# Nanobody variants against a Clostridium phosphotransferase IIA component

The target is the lichenan-specific phosphotransferase enzyme IIA component from Clostridium.

Target sequence: MEGMELIAFNIISNVGTAKSMGIQALIKGRGGNVEEAEKLLEDASVFMREGHKSHAQLIQEEAKGNKQELSLILMHAEDQLMASEIILSLAKEILYMQKEINDLKKK

Starting nanobody, numbered sequentially along the chain: EVQLVESGGGLVQPGRSLTLSCAASGFTLSGNVVGWYRQAPGKQRELVAAIMGEPTEYADSVKGRFTISRDNAKNSIYLQMNSLRPEDTALYYCAAIDSATDFTQWGQGTQVTVSS

Computed backbone of the complex, before any changes:
Amino acid sequence: MEGMELIAFNIISNVGTAKSMGIQALIKGRGGNVEEAEKLLEDASVFMREGHKSHAQLIQEEAKGNKQELSLILMHAEDQLMASEIILSLAKEILYMQKEINDLKKK
Amino acid sequence: EVQLVESGGGLVQPGRSLTLSCAASGFTLSGNVVGWYRQAPGKQRELVAAIMGEPTEYADSVKGRFTISRDNAKNSIYLQMNSLRPEDTALYYCAAIDSATDFTQWGQGTQVTVSS
Repeated sequence: MEGMELIAFNIISNVGTAKSMGIQALIKGRGGNVEEAEKLLEDASVFMREGHKSHAQLIQEEAKGNKQELSLILMHAEDQLMASEIILSLAKEILYMQKEINDLKKK
Repeated sequence: EVQLVESGGGLVQPGRSLTLSCAASGFTLSGNVVGWYRQAPGKQRELVAAIMGEPTEYADSVKGRFTISRDNAKNSIYLQMNSLRPEDTALYYCAAIDSATDFTQWGQGTQVTVSS
């Protein structure tokens, strides 16, 4: 239990950071600050990878037969991993669309 | 605006103690999930202590030496670090998971250096 709660905290904190940065990237991109937006998405990917590393360790331990006790905080970590991944993926697509819109306005 | 501000870092000799503070503004720490991370030069950021609502959890590397606590009246969390070692040298950050958004708030960090 003790290790699980710290792992869940680590997942949530990292992917919650990535999620926040993804939202800020969209705000910057809409305001015309595309380079800043791209940097935020790059930095967000680092936090997303850290969340995945923590999650992957749990999967590897379960595959070895070291089963983890299920808890609400761990389930919440799973939910936030998925939610943050989706938000970050969409932010990348939306930023691309914002760049095309900005280019069309120059014409 | 949500803000976390750490303080209390410094240079200390091995074996000594230090208390870090983290004050929150713009949201209430009570009932939330909060913790302390550290990052040594060239190393990945490491979670060392957390309050998960009310229970406390510690990384094995600091168990028995570090204590995390929360003072709800001051909207602050603390890290009491005893029996400090050179390996504890790092930039220490507090982190809070905002229960309304699940966004993570980070402080700027406070440096702890343990050396002779």

All structures and binding outcomes here are computed predictions, and none comes from an assay.

## CDR3 and CDR1 along the target's helical face

The first candidate carries F103Y in the binder's CDR3, where F103 lies against target K19 and S20. The mutation is predicted to leave affinity about unchanged. Y103 rests on the same residues, which suggests that the ring does the work and the added hydroxyl contributes little. The starting design remains the current lead.

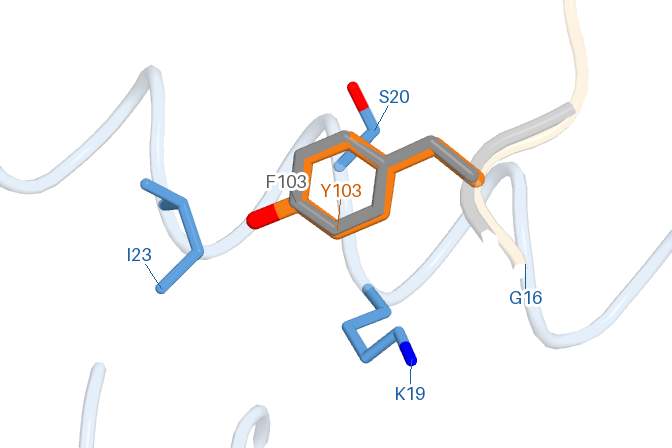
F103Y near target G16, K19, S20 and I23, with the old side chain gray, the new one orange and target residues blue. Each close-up shows one of several predicted models, with close polar atoms joined by dashes; the text goes by what most predictions agree on, which may be fewer bonds.

T104N changes the next CDR3 residue, a threonine that sits against target S13 and hydrogen bonds to its backbone. Carrying T104N, the binder forms a weaker predicted interaction than the current lead does. The variant cannot be placed reliably, so its contacts are unknown. Asparagine can also donate a hydrogen bond, but perhaps not with the geometry of threonine's short, branched side chain.

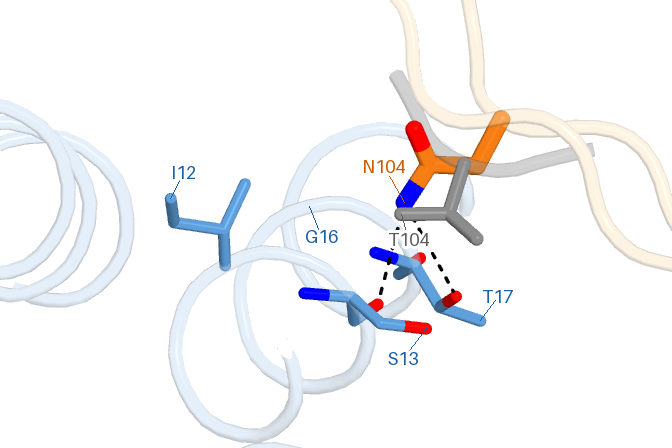
T104N with target I12, S13, G16 and T17.

V34A shortens a CDR1 residue that only grazes target F9. This variant is expected to bind more tightly than the current lead, and it takes over that role. A34 is just as marginal a contact, but binder T104 now also lies against target G16 and T17, while binder M52 leaves target F9. The benefit seems indirect, possibly because a smaller side chain lets the neighboring loops settle differently.

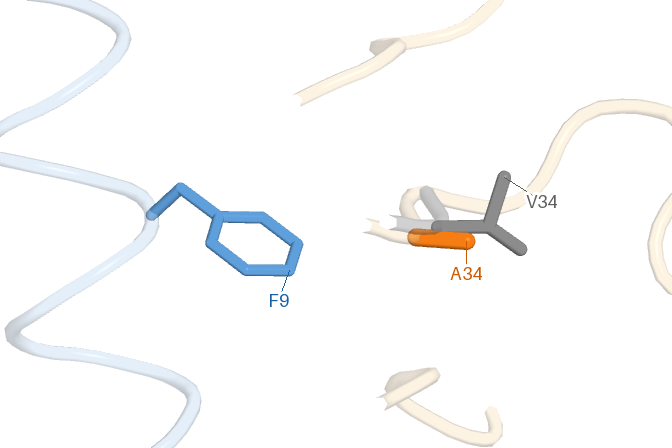
V34A beside target F9.

A34K puts a long, charged side chain in place of that alanine, which has little contact with target F9. The mutation is computed to be unfavorable for binding, and A34 stays. K34 hardly reaches F9 either. Binder Y37 and M52 gain contact with target S13 and F9, respectively, and binder Q44 hydrogen bonds to target E50, but the backbone hydrogen bond from binder T101 to target K19 disappears. Lysine may be hard to accommodate within the nanobody itself.

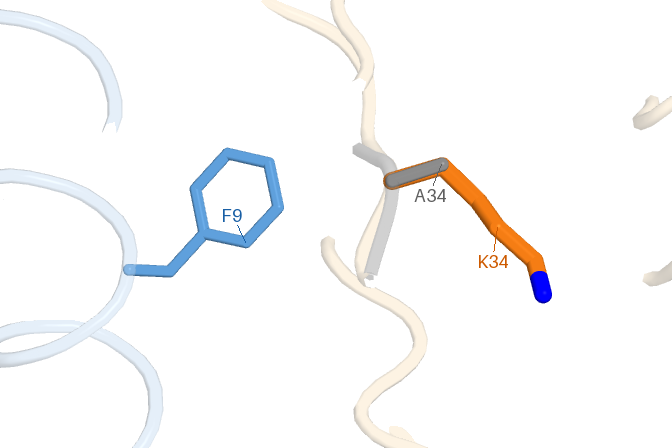
A34K beside target F9.

F103K replaces the binder ring that covers target K19 and S20. The prediction is that this likely makes a looser binder than the current lead. K103 only brushes S20, binder T101 loses its bond to K19, and binder T104 comes away from target G16 and T17. Losing the broad ring is a plausible cause, and a positive charge near target K19 may add to the cost.

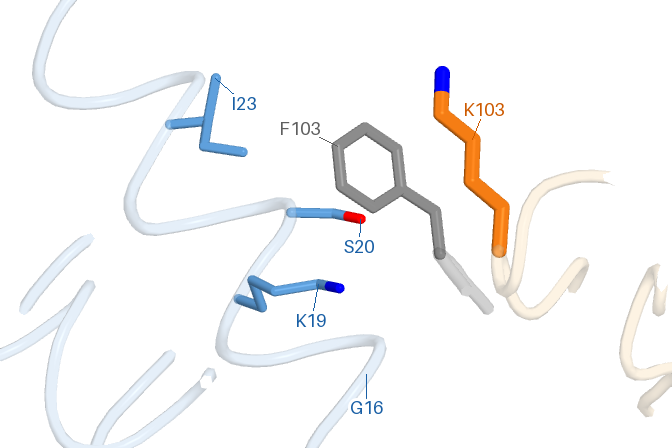
F103K with target G16, K19, S20 and I23.

T104E puts an acid in place of the binder threonine, which now bonds to the target S13 backbone and contacts S13, G16 and T17. There is reason to expect weaker binding. The nanobody adopts a different pose, in which E104 makes only glancing contact with target L72. Glutamate is longer and cannot donate a hydrogen bond when charged, so it probably does not fit the original site.

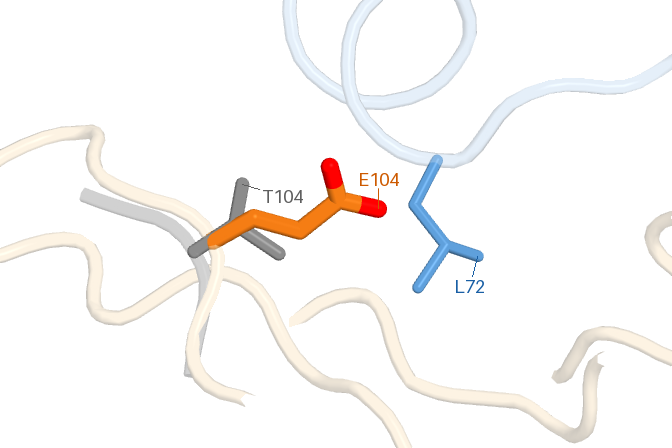
T104E near target L72, with the old binder laid onto the new pose.

A34Y brings an aromatic ring to the CDR1 position where alanine skims target F9. The mutation compromises predicted affinity. Y34 touches F9 no more than alanine does, and the contacts do not explain the decline. Crowding within the binder is one possibility. The current lead still carries V34A alone.

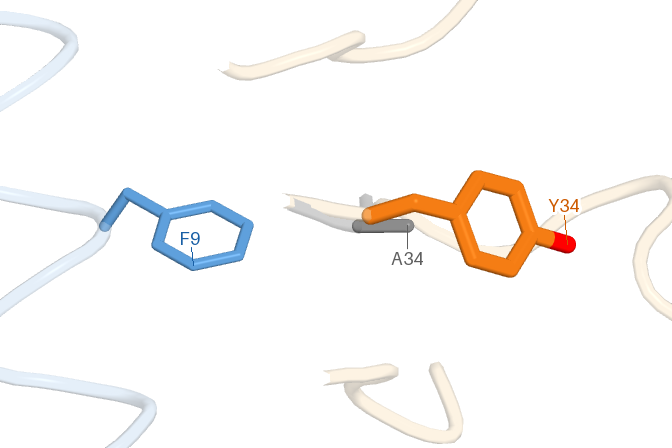
A34Y beside target F9.

## CDR2 and binder position 104

E57H alters a CDR2 glutamate that lies against target E5 and L6, with its negative charge close to that of E5. Carrying E57H, the binder forms a modelled interaction that about matches the current lead's, and the mutation is not kept. H57 contacts target E2, E5 and L6, and binder M52 returns to target F9. Removing the like charge brings no clear gain, perhaps because water already screens the repulsion.

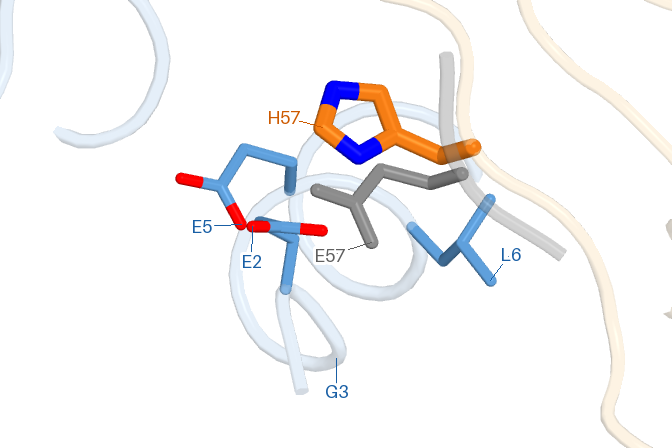
E57H with target E2, G3, E5 and L6.

T104H substitutes a ring for the binder threonine seated on target S13, G16 and T17. By prediction, this variant should bind less tightly than the current lead. H104 has no lasting target contact. Binder I97 also leaves target S13, and binder T101 and D102 lose their hydrogen bonds to target K19 and H76, respectively. Histidine appears too bulky for this close approach, unsettling the surrounding CDR3.

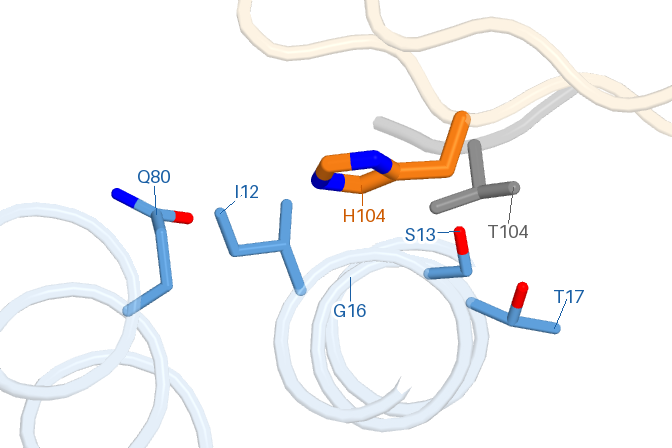
T104H with target I12, S13, G16, T17 and Q80.

A50W greatly enlarges a CDR2 residue whose methyl group rests on target F9. It is predicted to be strongly unfavorable for binding. No dependable pose emerges, so there are no new contacts to interpret. Since binder Y37 and L47 also press against F9, tryptophan probably takes up space that the target's ring needs.

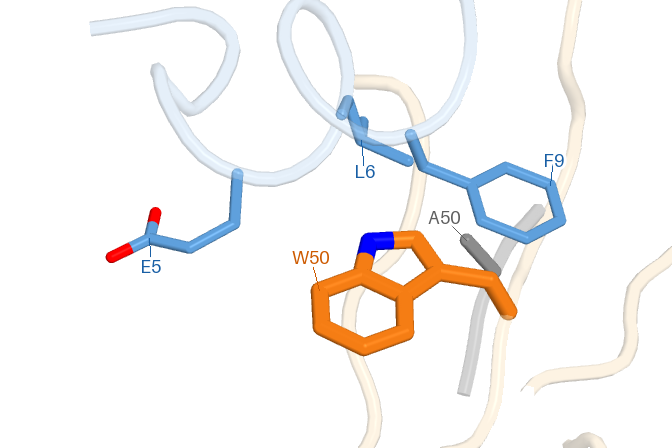
A50W with target E5, L6 and F9.

T104V keeps the branched shape of the binder threonine but swaps a methyl for the hydroxyl that bonds to the target S13 backbone. The modelled result is likely a looser binder than the current lead. V104 still meets target S13 and G16, but the hydrogen bond and the T17 contact are gone. Binder I97 loses S13, and binder T101 loses its bond to target K19. With the shape so similar, the result points to the hydroxyl as important.

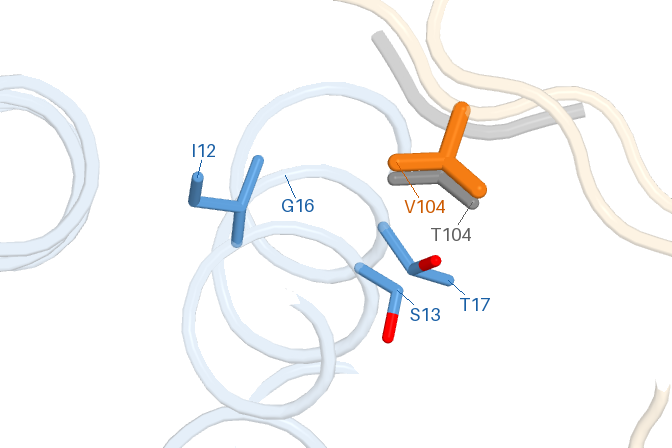
T104V with target I12, S13, G16 and T17.

T104N comes up again, now in the V34A background, where the threonine contacts target G16 and T17 as well as S13. There is reason to expect much weaker binding than for the current lead. Once more the variant has no trustworthy placement. A polar side chain alone seems insufficient here, and T104 stays.

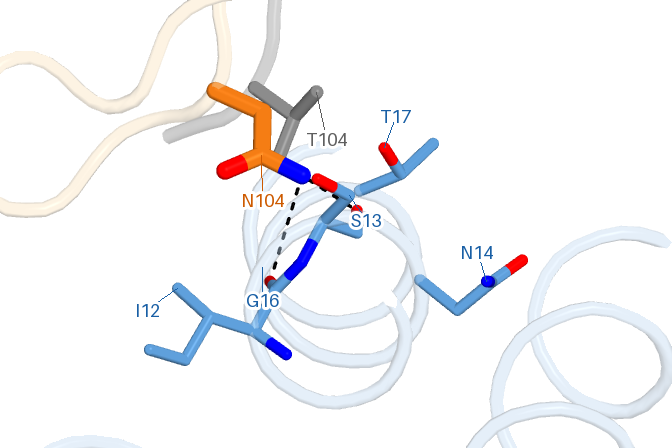
T104N with target I12, S13, N14, G16 and T17.

## Around target F9 and at the edges of the site

I97V trims a carbon from a CDR3 residue that contacts target F9, I12 and S13. The mutation boosts predicted affinity, and V34A+I97V becomes the current lead. V97 keeps I12 and S13 but gives up F9, and binder T101 loses its backbone bond to target K19, so that bond is apparently dispensable. These losses do not explain the gain, although the shorter side chain may ease crowding beside F9.

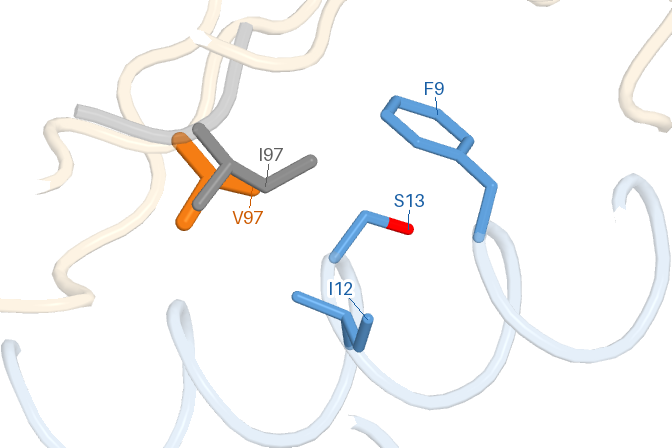
I97V with target F9, I12 and S13.

P55N replaces a CDR2 proline that has no consistent contact with the target. With P55N, the computed interaction is about as strong as that of the current lead, which stays in place. N55 only brushes target E5. The position probably lies too far toward the rim for this exchange to matter.

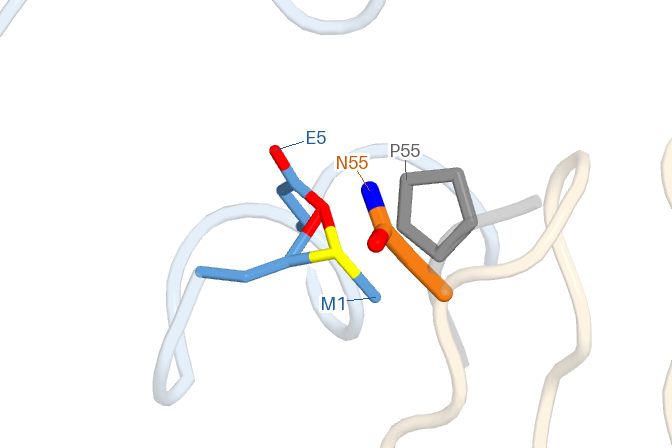
P55N with target M1 and E5.

A95M lengthens a residue at the base of CDR3 that scarcely reaches target F9. The variant is expected to bind far less tightly than the current lead. M95 lies against target F9 and S13, and binder Y37 gains packing against S13, so the contacts alone do not account for the drop. Methionine may be wedged into a space that is already full, adding contact at the price of strain.

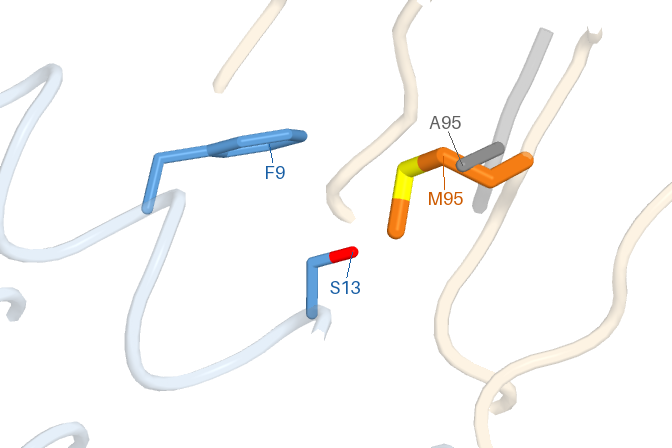
A95M with target F9 and S13.

A34L places a larger aliphatic side chain at the CDR1 alanine on the fringe of target F9. It is predicted to be unfavorable for binding. L34 remains at the fringe, although binder T101 regains its bond to target K19. Valine, lysine, tyrosine and leucine all trail alanine here despite their varied chemistry, which suggests that size is the common problem.

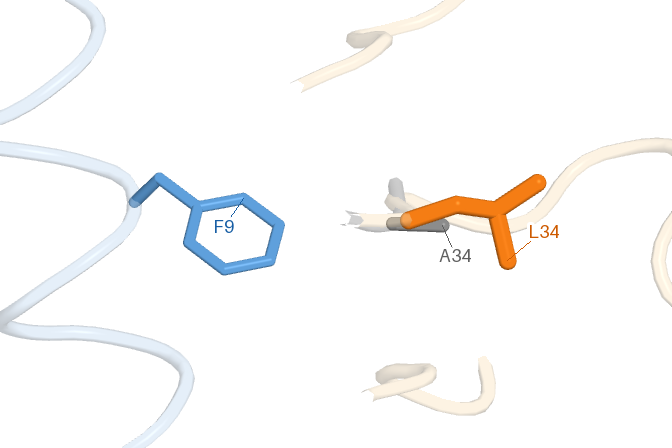
A34L beside target F9.

F103S removes the binder ring that, in the current lead, spans target K19, S20 and I23. This likely makes a far looser binder, according to the prediction. S103 only skims target G16 and S20, and a hydrogen bond gained between binder R45 and target N14 does not compensate. Taken with the tyrosine and lysine candidates, this suggests that the patch needs a broad aromatic surface.

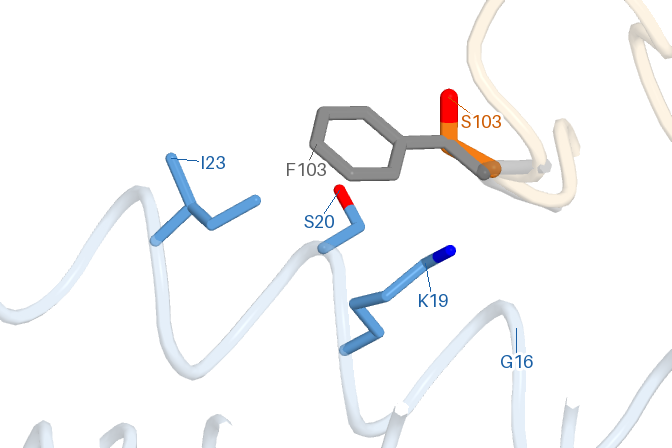
F103S with target G16, K19, S20 and I23.

E57Y exchanges the CDR2 glutamate beside target E5 and L6 for an uncharged ring. There is reason to expect neither stronger nor weaker binding, and the current lead keeps E57. Y57 contacts target E2, E5 and L6, and binder K63 forms a salt bridge with E2. As with histidine, wider contact and relief of the like charge make little difference, implying a tolerant position.

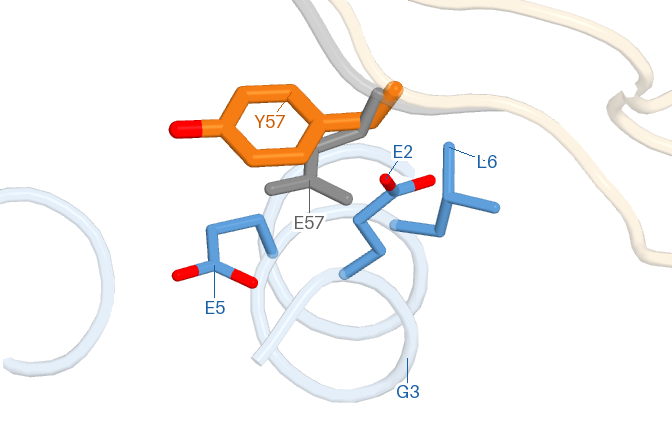
E57Y with target E2, G3, E5 and L6.

V33L extends a CDR1 residue that rests on target F9. The mutation raises predicted affinity and is carried forward. L33 keeps F9 and also reaches target I12 and I73. Leucine's extra length probably lets it cover more of this hydrophobic patch without crowding F9.

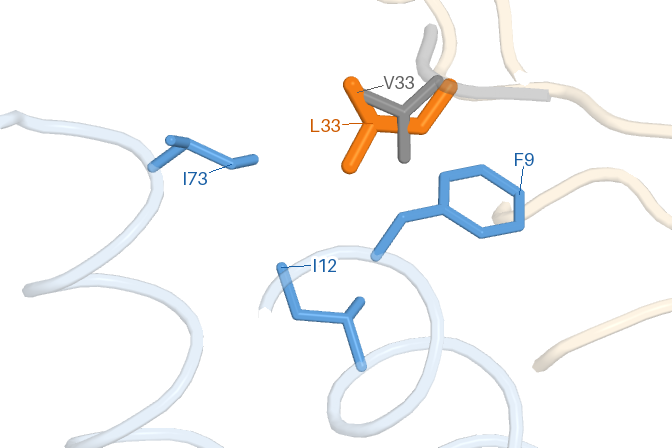
V33L with target F9, I12 and I73.

## The whole interface

The best design overall is V33L+V34A+I97V. Its predicted binding is far better than that of the starting nanobody, and its interface is modelled with moderate confidence.

Final sequence: EVQLVESGGGLVQPGRSLTLSCAASGFTLSGNLAGWYRQAPGKQRELVAAIMGEPTEYADSVKGRFTISRDNAKNSIYLQMNSLRPEDTALYYCAAVDSATDFTQWGQGTQVTVSS

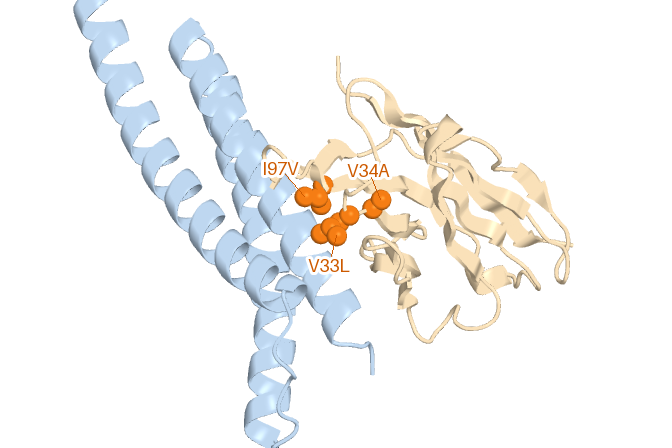
The final complex, with the target pale blue, the binder pale orange and the side chains that differ from the start as orange spheres.

The predictions favor a closely fitted hydrophobic surface around target F9, I12 and I73. On the binder, that means leucine at 33 for reach, valine rather than isoleucine at 97, and alanine at 34, 50 and 95. Binder Y37, L47 and M52 complete the surroundings of F9. Hydrogen bonds run from binder Y37 to target N10 and S13, from binder D102 to target H76 and Q80, and from binder W106 to target T17. These supporting residues are never mutated, so their value is inferred from contacts alone.

Farther along the target helix, the predictions favor threonine at binder 104, compact enough to sit against target S13, G16 and T17 while bonding to the S13 backbone. They also favor an aromatic ring at binder 103 over target K19, S20 and I23, with tyrosine about equal to phenylalanine in the starting background. Binder positions 55 and 57 tolerate the mutations tried but gain nothing clear from them.

The changes predicted to weaken binding, and so to avoid, are added bulk at binder 34, 50 or 95, loss of the ring at 103, and every replacement tried for T104. Around target F9, a side chain that fits the available space appears to matter more than one that adds contacts.